# Editing a minibinder against an HTH marR-type domain-containing protein

The target was an HTH marR-type domain-containing protein from Candidatus Woesearchaeota.

Target sequence: MGKRSHYEIQKGIVLLLREKPLSYTKLQTKLGTNYNTIKNHLDELETLDIIKKIVQQEHPENGQPSTIAELTPRGQEAAKRMESKRTKQQ

Starting binder: QHEDEEEEEERAAARGGSSRTERIIRALLDILYEMFIKILMFEDEAEEEEEEEEEEEEEEEEEEREYLRFLKNLFRILLRLLRLLKAAAQ

A model of the two together, with the target as the first chain:
């Protein structure tokens, strides 16, 4: 297992979000990193207009709002370019 | 003289005061987006190549590594500028 760079983690975030919007907690679990790392990466991606944050309203399950990340149109393009670099078989 | 027409149009469009700032933000965002993609592509290649062991093995690999470092540094500077501009535009 190699050491994941800052940009490797961000690439993972973008590719995971291509499938569907995901919460911070799910991104943390899927990438195996801590919450602050996920938040910092998402803040940077939001600044780049690659993702947008959607604050969900209070849910009946708990009284706390949750934040979901979703790719913007620019984020969708970025994910497409990243996938073409690492071509799996068609 | 070559750019006088464009500058006048920007001045006229700046009647709202925020239009010029928004154009600068968009231009910077476009630049940062392309730099982000290039860094991701170069980062993966650099990790696969590994750090060279000898100084005189290949000068071209040293130049690419220096270019990547320069690109990462510039990206960080421009990202901070973008964040400041977005905050000022609020």
């Amino acid at each position: 297992m190699g050491k994941r760079s800052h940009y490797e983690i961000q690439k993972g975030i973008v590719l995971l979000l291509r499938e569907k919007p995901l919460s911070y907690t799910k991104l943390q679990t899927k990438l195996g990193t801590n919450y602050n790392t996920i938040k910092n990466h998402l803040d940077e991606l939001e600044t780049l207009d690659i993702i947008k944050k959607i604050v969900q309203q209070e849910h009946p399950e708990n009284g706390q709002p949750s934040t979901i990340a979703e790719l913007t149109p620019r984020g969708q393009e970025a994910a497409k370019r990243m996938e073409s670099k690492r071509t799996k078989q068609q | 003289q070559h750019e006088d027409e464009e500058e006048e149009e920007e001045r006229a469009a700046a009647r709202g005061g925020s239009s010029r700032t928004e154009r600068i933000i968009r231009a910077l965002l476009d630049i940062l987006y392309e730099m982000f993609i290039k860094i991701l592509m170069f980062e993966d290649e650099a990790e696969e190549e590994e750090e060279e062991e000898e100084e005189e093995e290949e000068e071209e690999e040293e130049e690419e590594r220096e270019y990547l470092r320069f690109l990462k540094n510039l990206f960080r500077i421009l990202l901070r500028l973008l964040r400041l501009l977005k905050a000022a535009a609020q």

All structures and effects on binding described here were computed, and none was tested experimentally.

## Round 1

The Met41Gln/Leu79Asp variant, modelled with the target, seemed a far weaker binder, so the starting design remained the template. In binder helix 1, Met41 had rested against target Lys85, while Leu79 in helix 2 had touched target Glu44, Thr47 and Leu48. The variant had no reliable placement. An aspartate beside a glutamate and a leucine was plausibly unfavorable, though neither edit was tested alone.

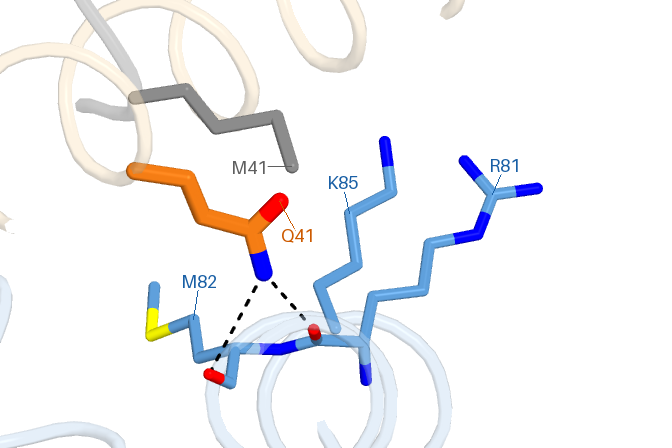
Met41Gln near target Arg81, Met82 and Lys85, with the old side chain gray, the new one orange and target residues blue. Throughout, dashed lines are the polar contacts of just the one model drawn; only those that persist from model to model count as bonds in the text.

## Round 2

Against the template, Phe36Leu with Leu40Ile was predicted to make a much poorer binder. Both sat in helix 1, where Phe36 had contacted target Gln10, Leu45, Leu48 and Ile50, and Leu40 had met target Tyr7 and Met82. Both edits preserved hydrophobicity, and without a trustworthy complex the loss went unexplained.

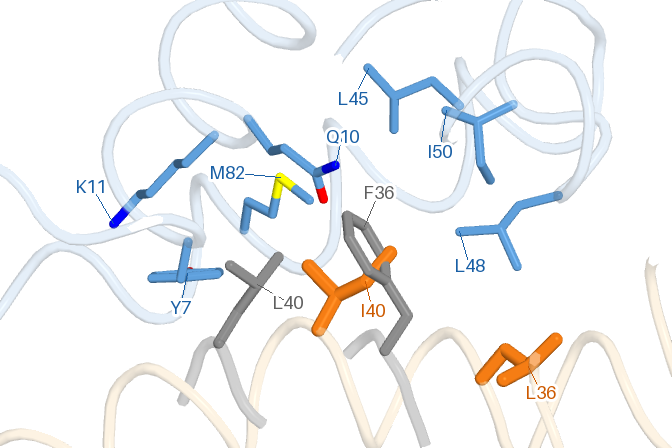
Phe36Leu and Leu40Ile among target Tyr7, Leu45, Leu48, Ile50 and Met82.

## Round 3

The predicted consequence of Leu29Lys, Tyr33Gly, Lys72Leu and Phe75Glu was greatly weakened binding. Leu29 had touched target Leu48, Asp49 and Arg74. Tyr33 had lain against target Ile50, Arg74 and Ala78, hydrogen bonding to the backbone of the latter two. In helix 2, Lys72 and Phe75 had flanked target Tyr7, with Phe75 also reaching target Leu48. The new arrangement was uncertain, but a helix-destabilizing glycine and a charge facing nonpolar surface were both plausible liabilities.

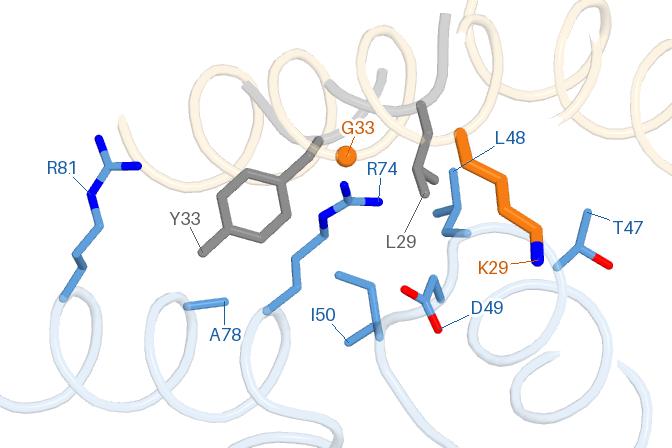
Tyr33Gly and Leu29Lys near target Leu48, Asp49, Ile50, Arg74 and Ala78.

## Round 4

For the variant carrying Leu32Ile, Phe36Leu, Glu43Ile and Glu47Asp, computed affinity declined sharply. Along helix 1, Leu32 and Phe36 had shared target Leu48, Glu43 had hydrogen bonded to target Ser5, and Glu47 had sat near the like-charged target Glu8. Isoleucine could not supply that hydrogen bond, and aspartate kept the negative charge. No dependable complex emerged to show which change mattered.

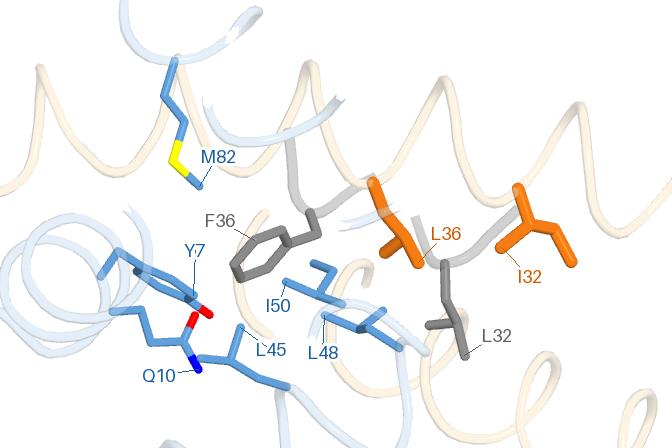
Phe36Leu and Leu32Ile beside target Leu45, Leu48 and Ile50.

## Round 5

With Phe36Leu and Leu79Ile, the complex was expected to be about as stable as before, and the template stood. Leu36 gave up the phenylalanine's contacts and touched target Tyr7 instead. Ile79 kept target Glu44, Thr47 and Leu48. Elsewhere, binder Leu40 gained a backbone hydrogen bond to target Lys11 and binder Phe75 reached target Glu44, perhaps compensating. Phe36Leu was thus tolerated here, so it alone could not readily explain rounds 2 and 4.

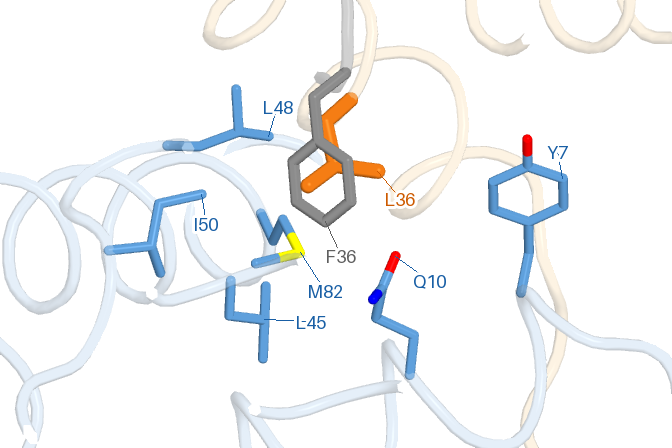
Phe36Leu with target Tyr7, Gln10, Leu45, Leu48 and Ile50.

## Round 6

Honestly, the Leu29Asn/Glu45Gln/Glu48Lys/Arg83Met mutant looked like a step backward in the prediction. Besides replacing Leu29 beside target Leu48, it removed the side chain with which Arg83, in helix 2, had hydrogen bonded to target Thr47. Binder Glu45 had only grazed target Lys85, and binder Glu48 had no consistent partner. The variant could not be placed reliably, leaving the cause open.

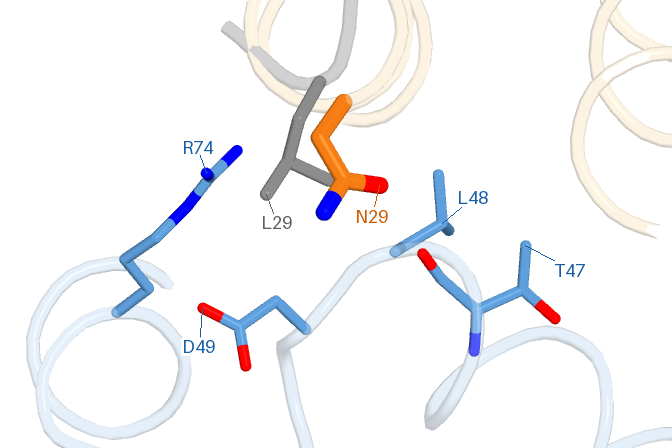
Leu29Asn near target Thr47, Leu48, Asp49 and Arg74.

## Round 7

Modelled with the target, the Asp30His/Glu34Asp/Lys72Tyr/Phe75Met variant appeared to bind far more weakly. Asp30 and Glu34 had formed salt bridges with target Arg74 and Arg81, respectively. Histidine removed one negative charge, aspartate shortened the other's reach, and both helix 2 neighbors of target Tyr7 changed as well. Any of these might have hurt, but the binding geometry was unresolved.

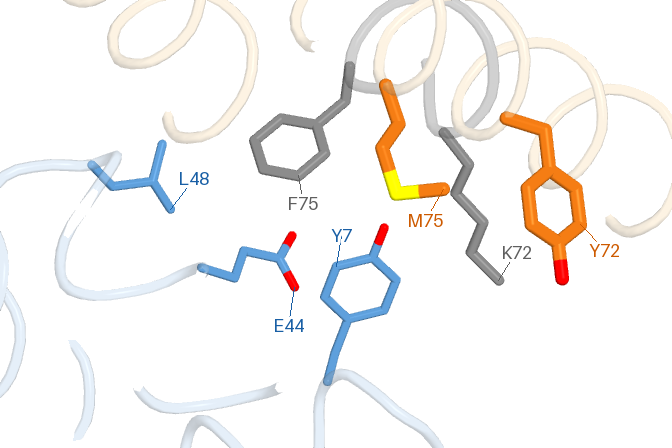
Lys72Tyr and Phe75Met near target Tyr7, Glu44 and Leu48, with the variant laid onto the earlier design's pose.

## Round 8

Leu29Gln with Arg83Gln was predicted to leave binding essentially unchanged, and the pair was not kept. Gln29 traded leucine's packing for hydrogen bonds, one to the backbone of target Thr47 and one from its own backbone to target Arg74. Gln83 still touched target Thr47 but lost arginine's hydrogen bond. Binder Tyr33 and Lys86 also lost bonds to the target backbone, at Arg74 and Thr47 respectively. Gains and losses apparently balanced.

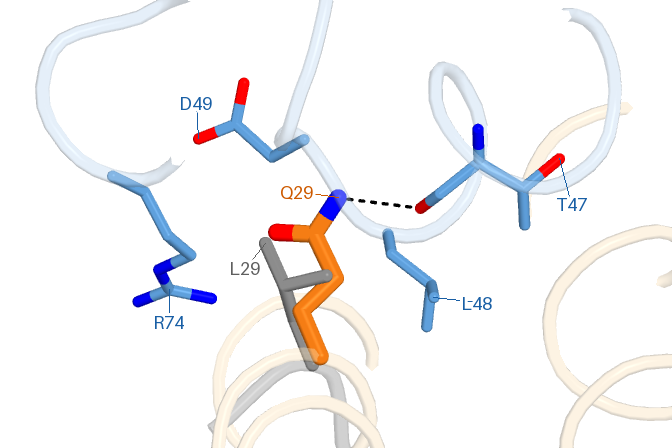
Leu29Gln beside target Thr47, Leu48, Asp49 and Arg74.

## Round 9

The computed effect of Glu34Tyr and Glu47Lys was weakened binding. Lysine at binder position 47 might have relieved repulsion from target Glu8, but tyrosine could not maintain Glu34's salt bridge to target Arg81. That loss may have dominated, although no credible complex was available to check.

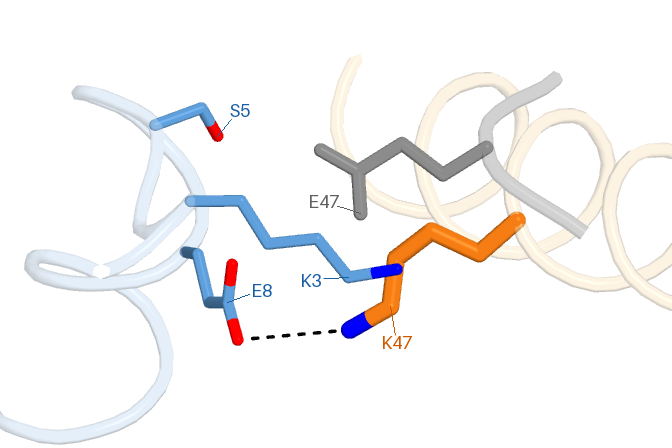
Glu47Lys near target Lys3, Ser5 and Glu8.

## Round 10

For Leu29Ile, Ile37Ala, Ile39Ser and Arg83Ile together, predicted affinity fell. In helix 1, Ile37 had leaned on target Ala78 and Arg81, and Ile39 on target Tyr7. Smaller side chains probably covered less of that surface. With the placement uncertain, their effect could not be separated from the edits at binder positions 29 and 83, near target Leu48 and Thr47.

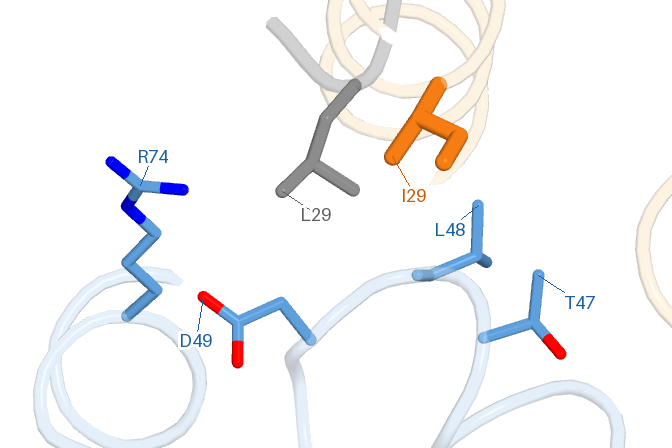
Leu29Ile near target Thr47, Leu48, Asp49 and Arg74.

## Round 11

Given Asp44Tyr and Glu45Tyr, the modelled complex was roughly as stable as the template, which stayed in place. In helix 1, Asp44 had formed salt bridges with target Lys11 and Lys85, whereas Tyr44 merely brushed target Lys11 and Arg86. Tyr45 settled against target Lys85, which Glu45 had hardly reached. Either the salt bridges contributed little or the new packing made up for them.

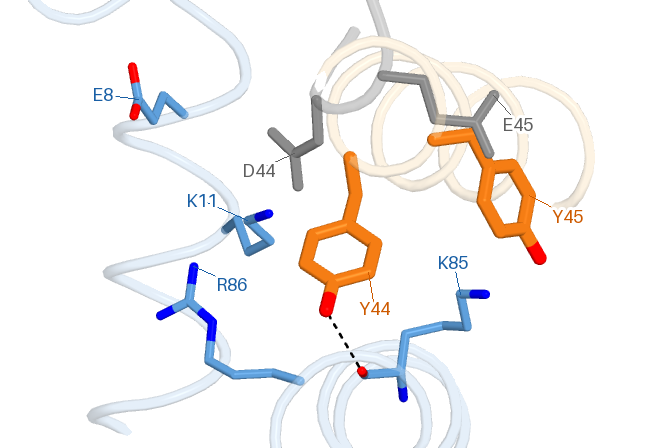
Asp44Tyr and Glu45Tyr near target Glu8, Lys11, Lys85 and Arg86.

## Round 12

The Tyr33Ile/Ile37Trp mutant looked like a setback in the modelling. These residues, a helical turn apart, had both touched target Ala78. Isoleucine lacked tyrosine's hydroxyl, and tryptophan may have been too bulky against target Ala78 and Arg81. The variant's position was too uncertain to confirm either idea.

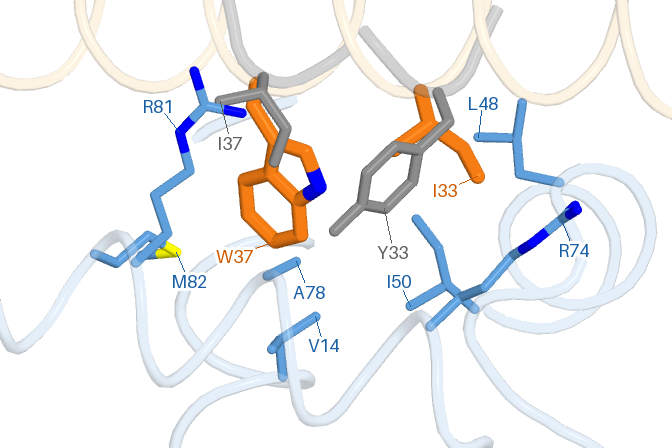
Tyr33Ile and Ile37Trp near target Ile50, Arg74, Ala78 and Arg81.

## Round 13

The modelled Leu29Met/Glu47Arg/Arg83Phe/Lys86Thr variant seemed a much weaker binder. In helix 2, Arg83 had hydrogen bonded to target Thr47, and Lys86 to its backbone. Round 8 had lost both bonds without a predicted penalty, so their loss was an insufficient explanation. Reversing the charge near target Glu8 again accompanied a decline, but no clear binding mode revealed why.

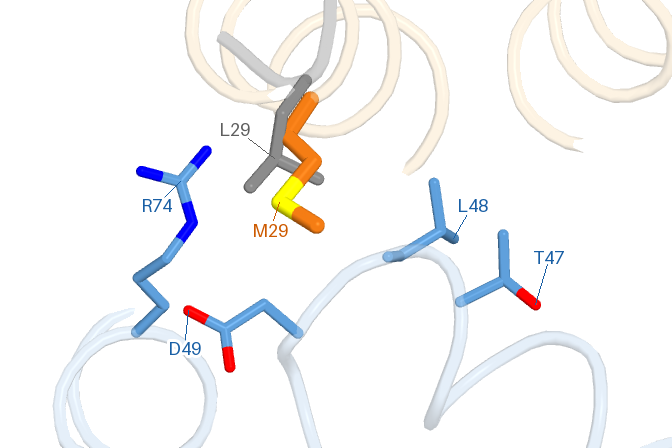
Leu29Met near target Thr47, Leu48, Asp49 and Arg74.

## Round 14

Compared with the template, Leu29Phe, Tyr33Asp, Leu82Phe and Lys86Glu were predicted to make a far poorer binder. Aspartate put a charge where Tyr33 had covered target Ile50 and Ala78. Larger rings replaced Leu29 and Leu82, which had touched target Leu48 and Thr47 respectively, and glutamate could not donate Lys86's hydrogen bond. Charge burial and crowding were both possible, but no convincing complex resulted.

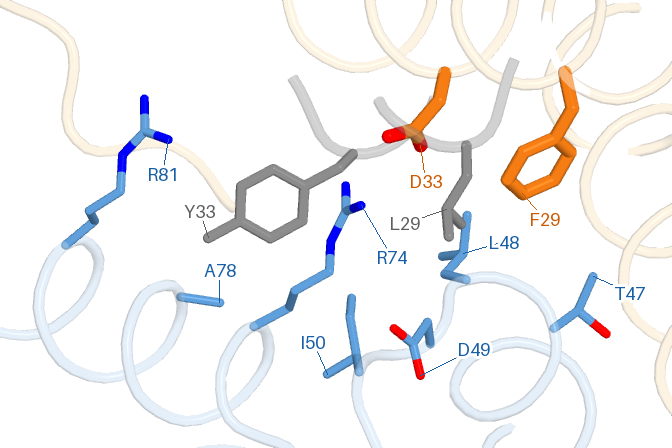
Tyr33Asp and Leu29Phe near target Leu48, Ile50, Arg74 and Ala78, with the variant laid onto the earlier design's pose.

## Round 15

The expected result of Leu29His, Glu34Asn, Ile39Met and Arg76Asn was severely weakened binding. Ile39 had contacted target Tyr7, which Arg76 in helix 2 had only skimmed. Asparagine removed the charge that had paired Glu34 with target Arg81. Every variant altering Glu34 had now declined, suggesting that this salt bridge mattered, though each carried other edits and none could be positioned reliably.

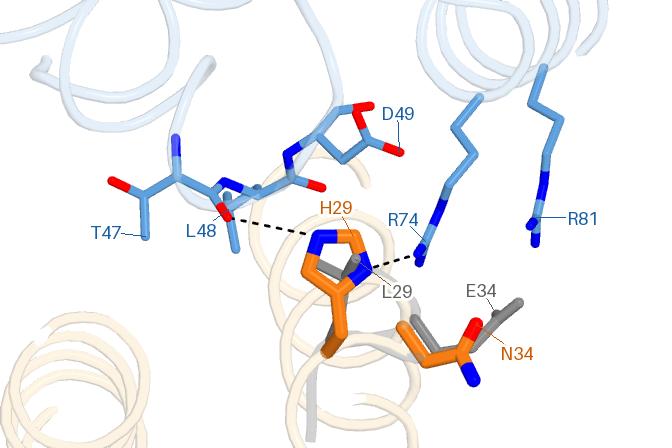
Leu29His and Glu34Asn near target Leu48, Asp49, Arg74 and Arg81.

## Round 16

For the Leu40Ile/Phe75Tyr variant, predicted affinity improved, and it became the template. Tyr75 preserved the ring's contacts with target Tyr7 and Leu48 while adding packing and a hydrogen bond to target Glu44. Ile40 kept target Met82 and exchanged target Tyr7 for Lys11, and binder Phe36 now reached target Met82 too. The added hydroxyl was an attractive explanation, but the edits were not separated.

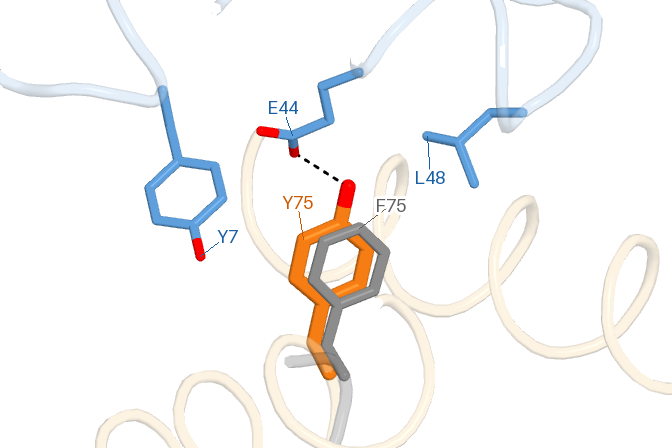
Phe75Tyr beside target Tyr7, Glu44 and Leu48.

## Round 17

Once the template acquired Leu32Met and Tyr33Thr, the complex was expected to be about equally stable, and neither edit was retained. Met32 still met target Leu48. Thr33 lost target Ile50 and Ala78 but touched and hydrogen bonded to target Arg74. Binder Leu82 picked up target Leu48 as binder Phe36 lost it. A ring at binder position 33 was apparently dispensable here, perhaps because threonine still engaged the arginine.

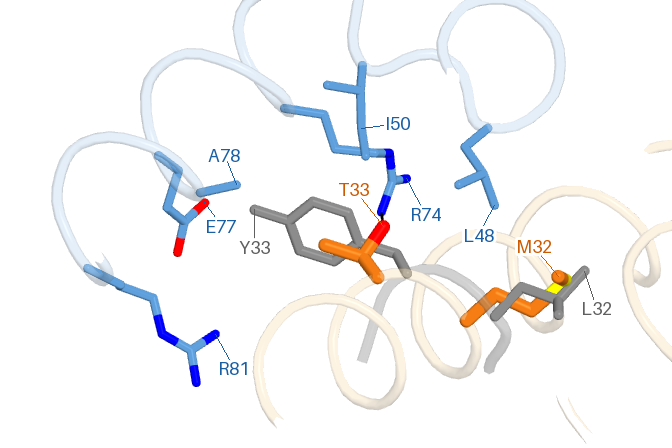
Tyr33Thr and Leu32Met near target Leu48, Ile50, Arg74 and Ala78.

## Round 18

The Leu29Gln/Phe36Trp mutant looked like an improvement in the prediction and became the template. Trp36 retained target Leu45, Leu48, Ile50 and Met82, extended to target Tyr7, Val14 and Ala78, and hydrogen bonded to target Gln10. The indole seemingly filled this largely nonpolar pocket more completely while offering a donor that phenylalanine lacked. Gln29 repeated its hydrogen bonds from round 8, with the same losses at binder Tyr33 and Lys86. That earlier neutral result pointed toward tryptophan as the main contributor, without isolating it.

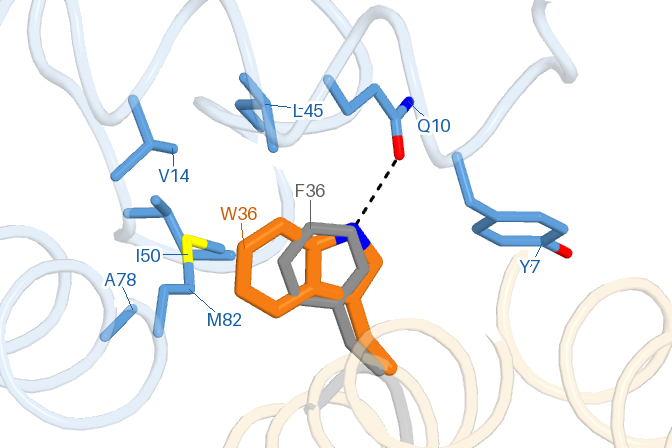
Phe36Trp among target Tyr7, Gln10, Val14, Leu45, Ile50, Ala78 and Met82.

## Round 19

Modelled with the target, the Asp4Leu/Glu57His/Glu61Ile/Glu66Arg variant seemed a stronger binder and became the template. Asp4 lay in helix 1, Glu57 in the loop, and Glu61 and Glu66 in helix 2. None of these positions consistently touched the target before or after, so contacts did not explain the gain. Reducing repulsion within a very acidic binder was one possibility.

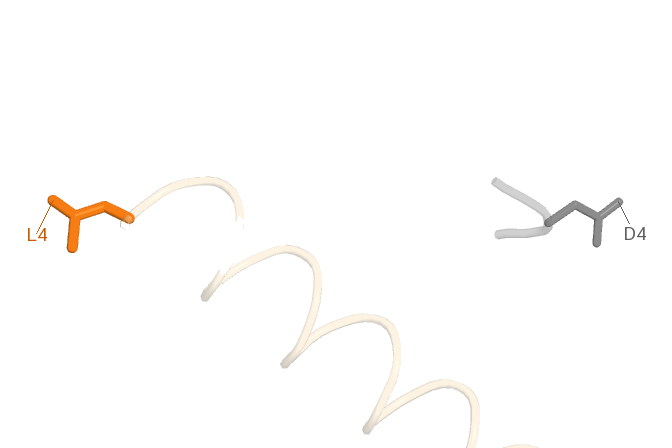
Asp4Leu, with the old binder laid onto the new pose and no target residue close enough to draw.

## The final design

The best design came from round 19 and carried Asp4Leu, Leu29Gln, Phe36Trp, Leu40Ile, Glu57His, Glu61Ile, Glu66Arg and Phe75Tyr. It was predicted to bind far better than the starting design, with a confidently modelled interface.

Final binder: QHELEEEEEERAAARGGSSRTERIIRALQDILYEMWIKIIMFEDEAEEEEEEEEEEHEEEIEEERRYLRFLKNLYRILLRLLRLLKAAAQ

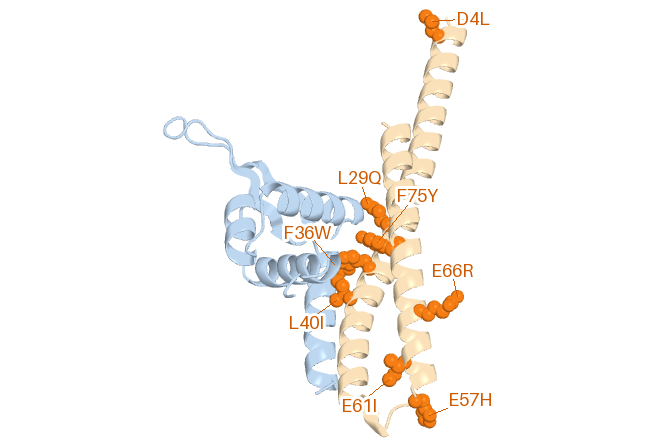
The final complex, with the target pale blue, the binder pale orange and side chains differing from the start shown as orange spheres.

## What the predictions favored

The predictions favored a hydrophobic center with well-placed polar groups. Binder position 36 did best with tryptophan, spanning the pocket around target Val14, Leu45, Leu48, Ile50 and Met82 and bonding to target Gln10. Position 75 did best with tyrosine, lying against target Tyr7 and Leu48 and bonding to target Glu44. Medium-sized nonpolar side chains suited binder positions 32, 37, 39, 40, 79 and 82.

Around that center, the favored designs kept binder Asp30 and Glu34 opposite target Arg74 and Arg81. Position 33 accepted tyrosine or threonine, both able to hydrogen bond, and position 29 accepted leucine or glutamine. The salt bridges of binder Asp44 and the hydrogen bonds of binder Arg83 and Lys86 appeared replaceable.

The predictions argued against acids at binder positions 33, 75 and 79, shrinking positions 37 and 39, and disturbing Glu34. Making position 47 positive brought no evident benefit. All these warnings came from combined edits, so they remained tentative for any single residue.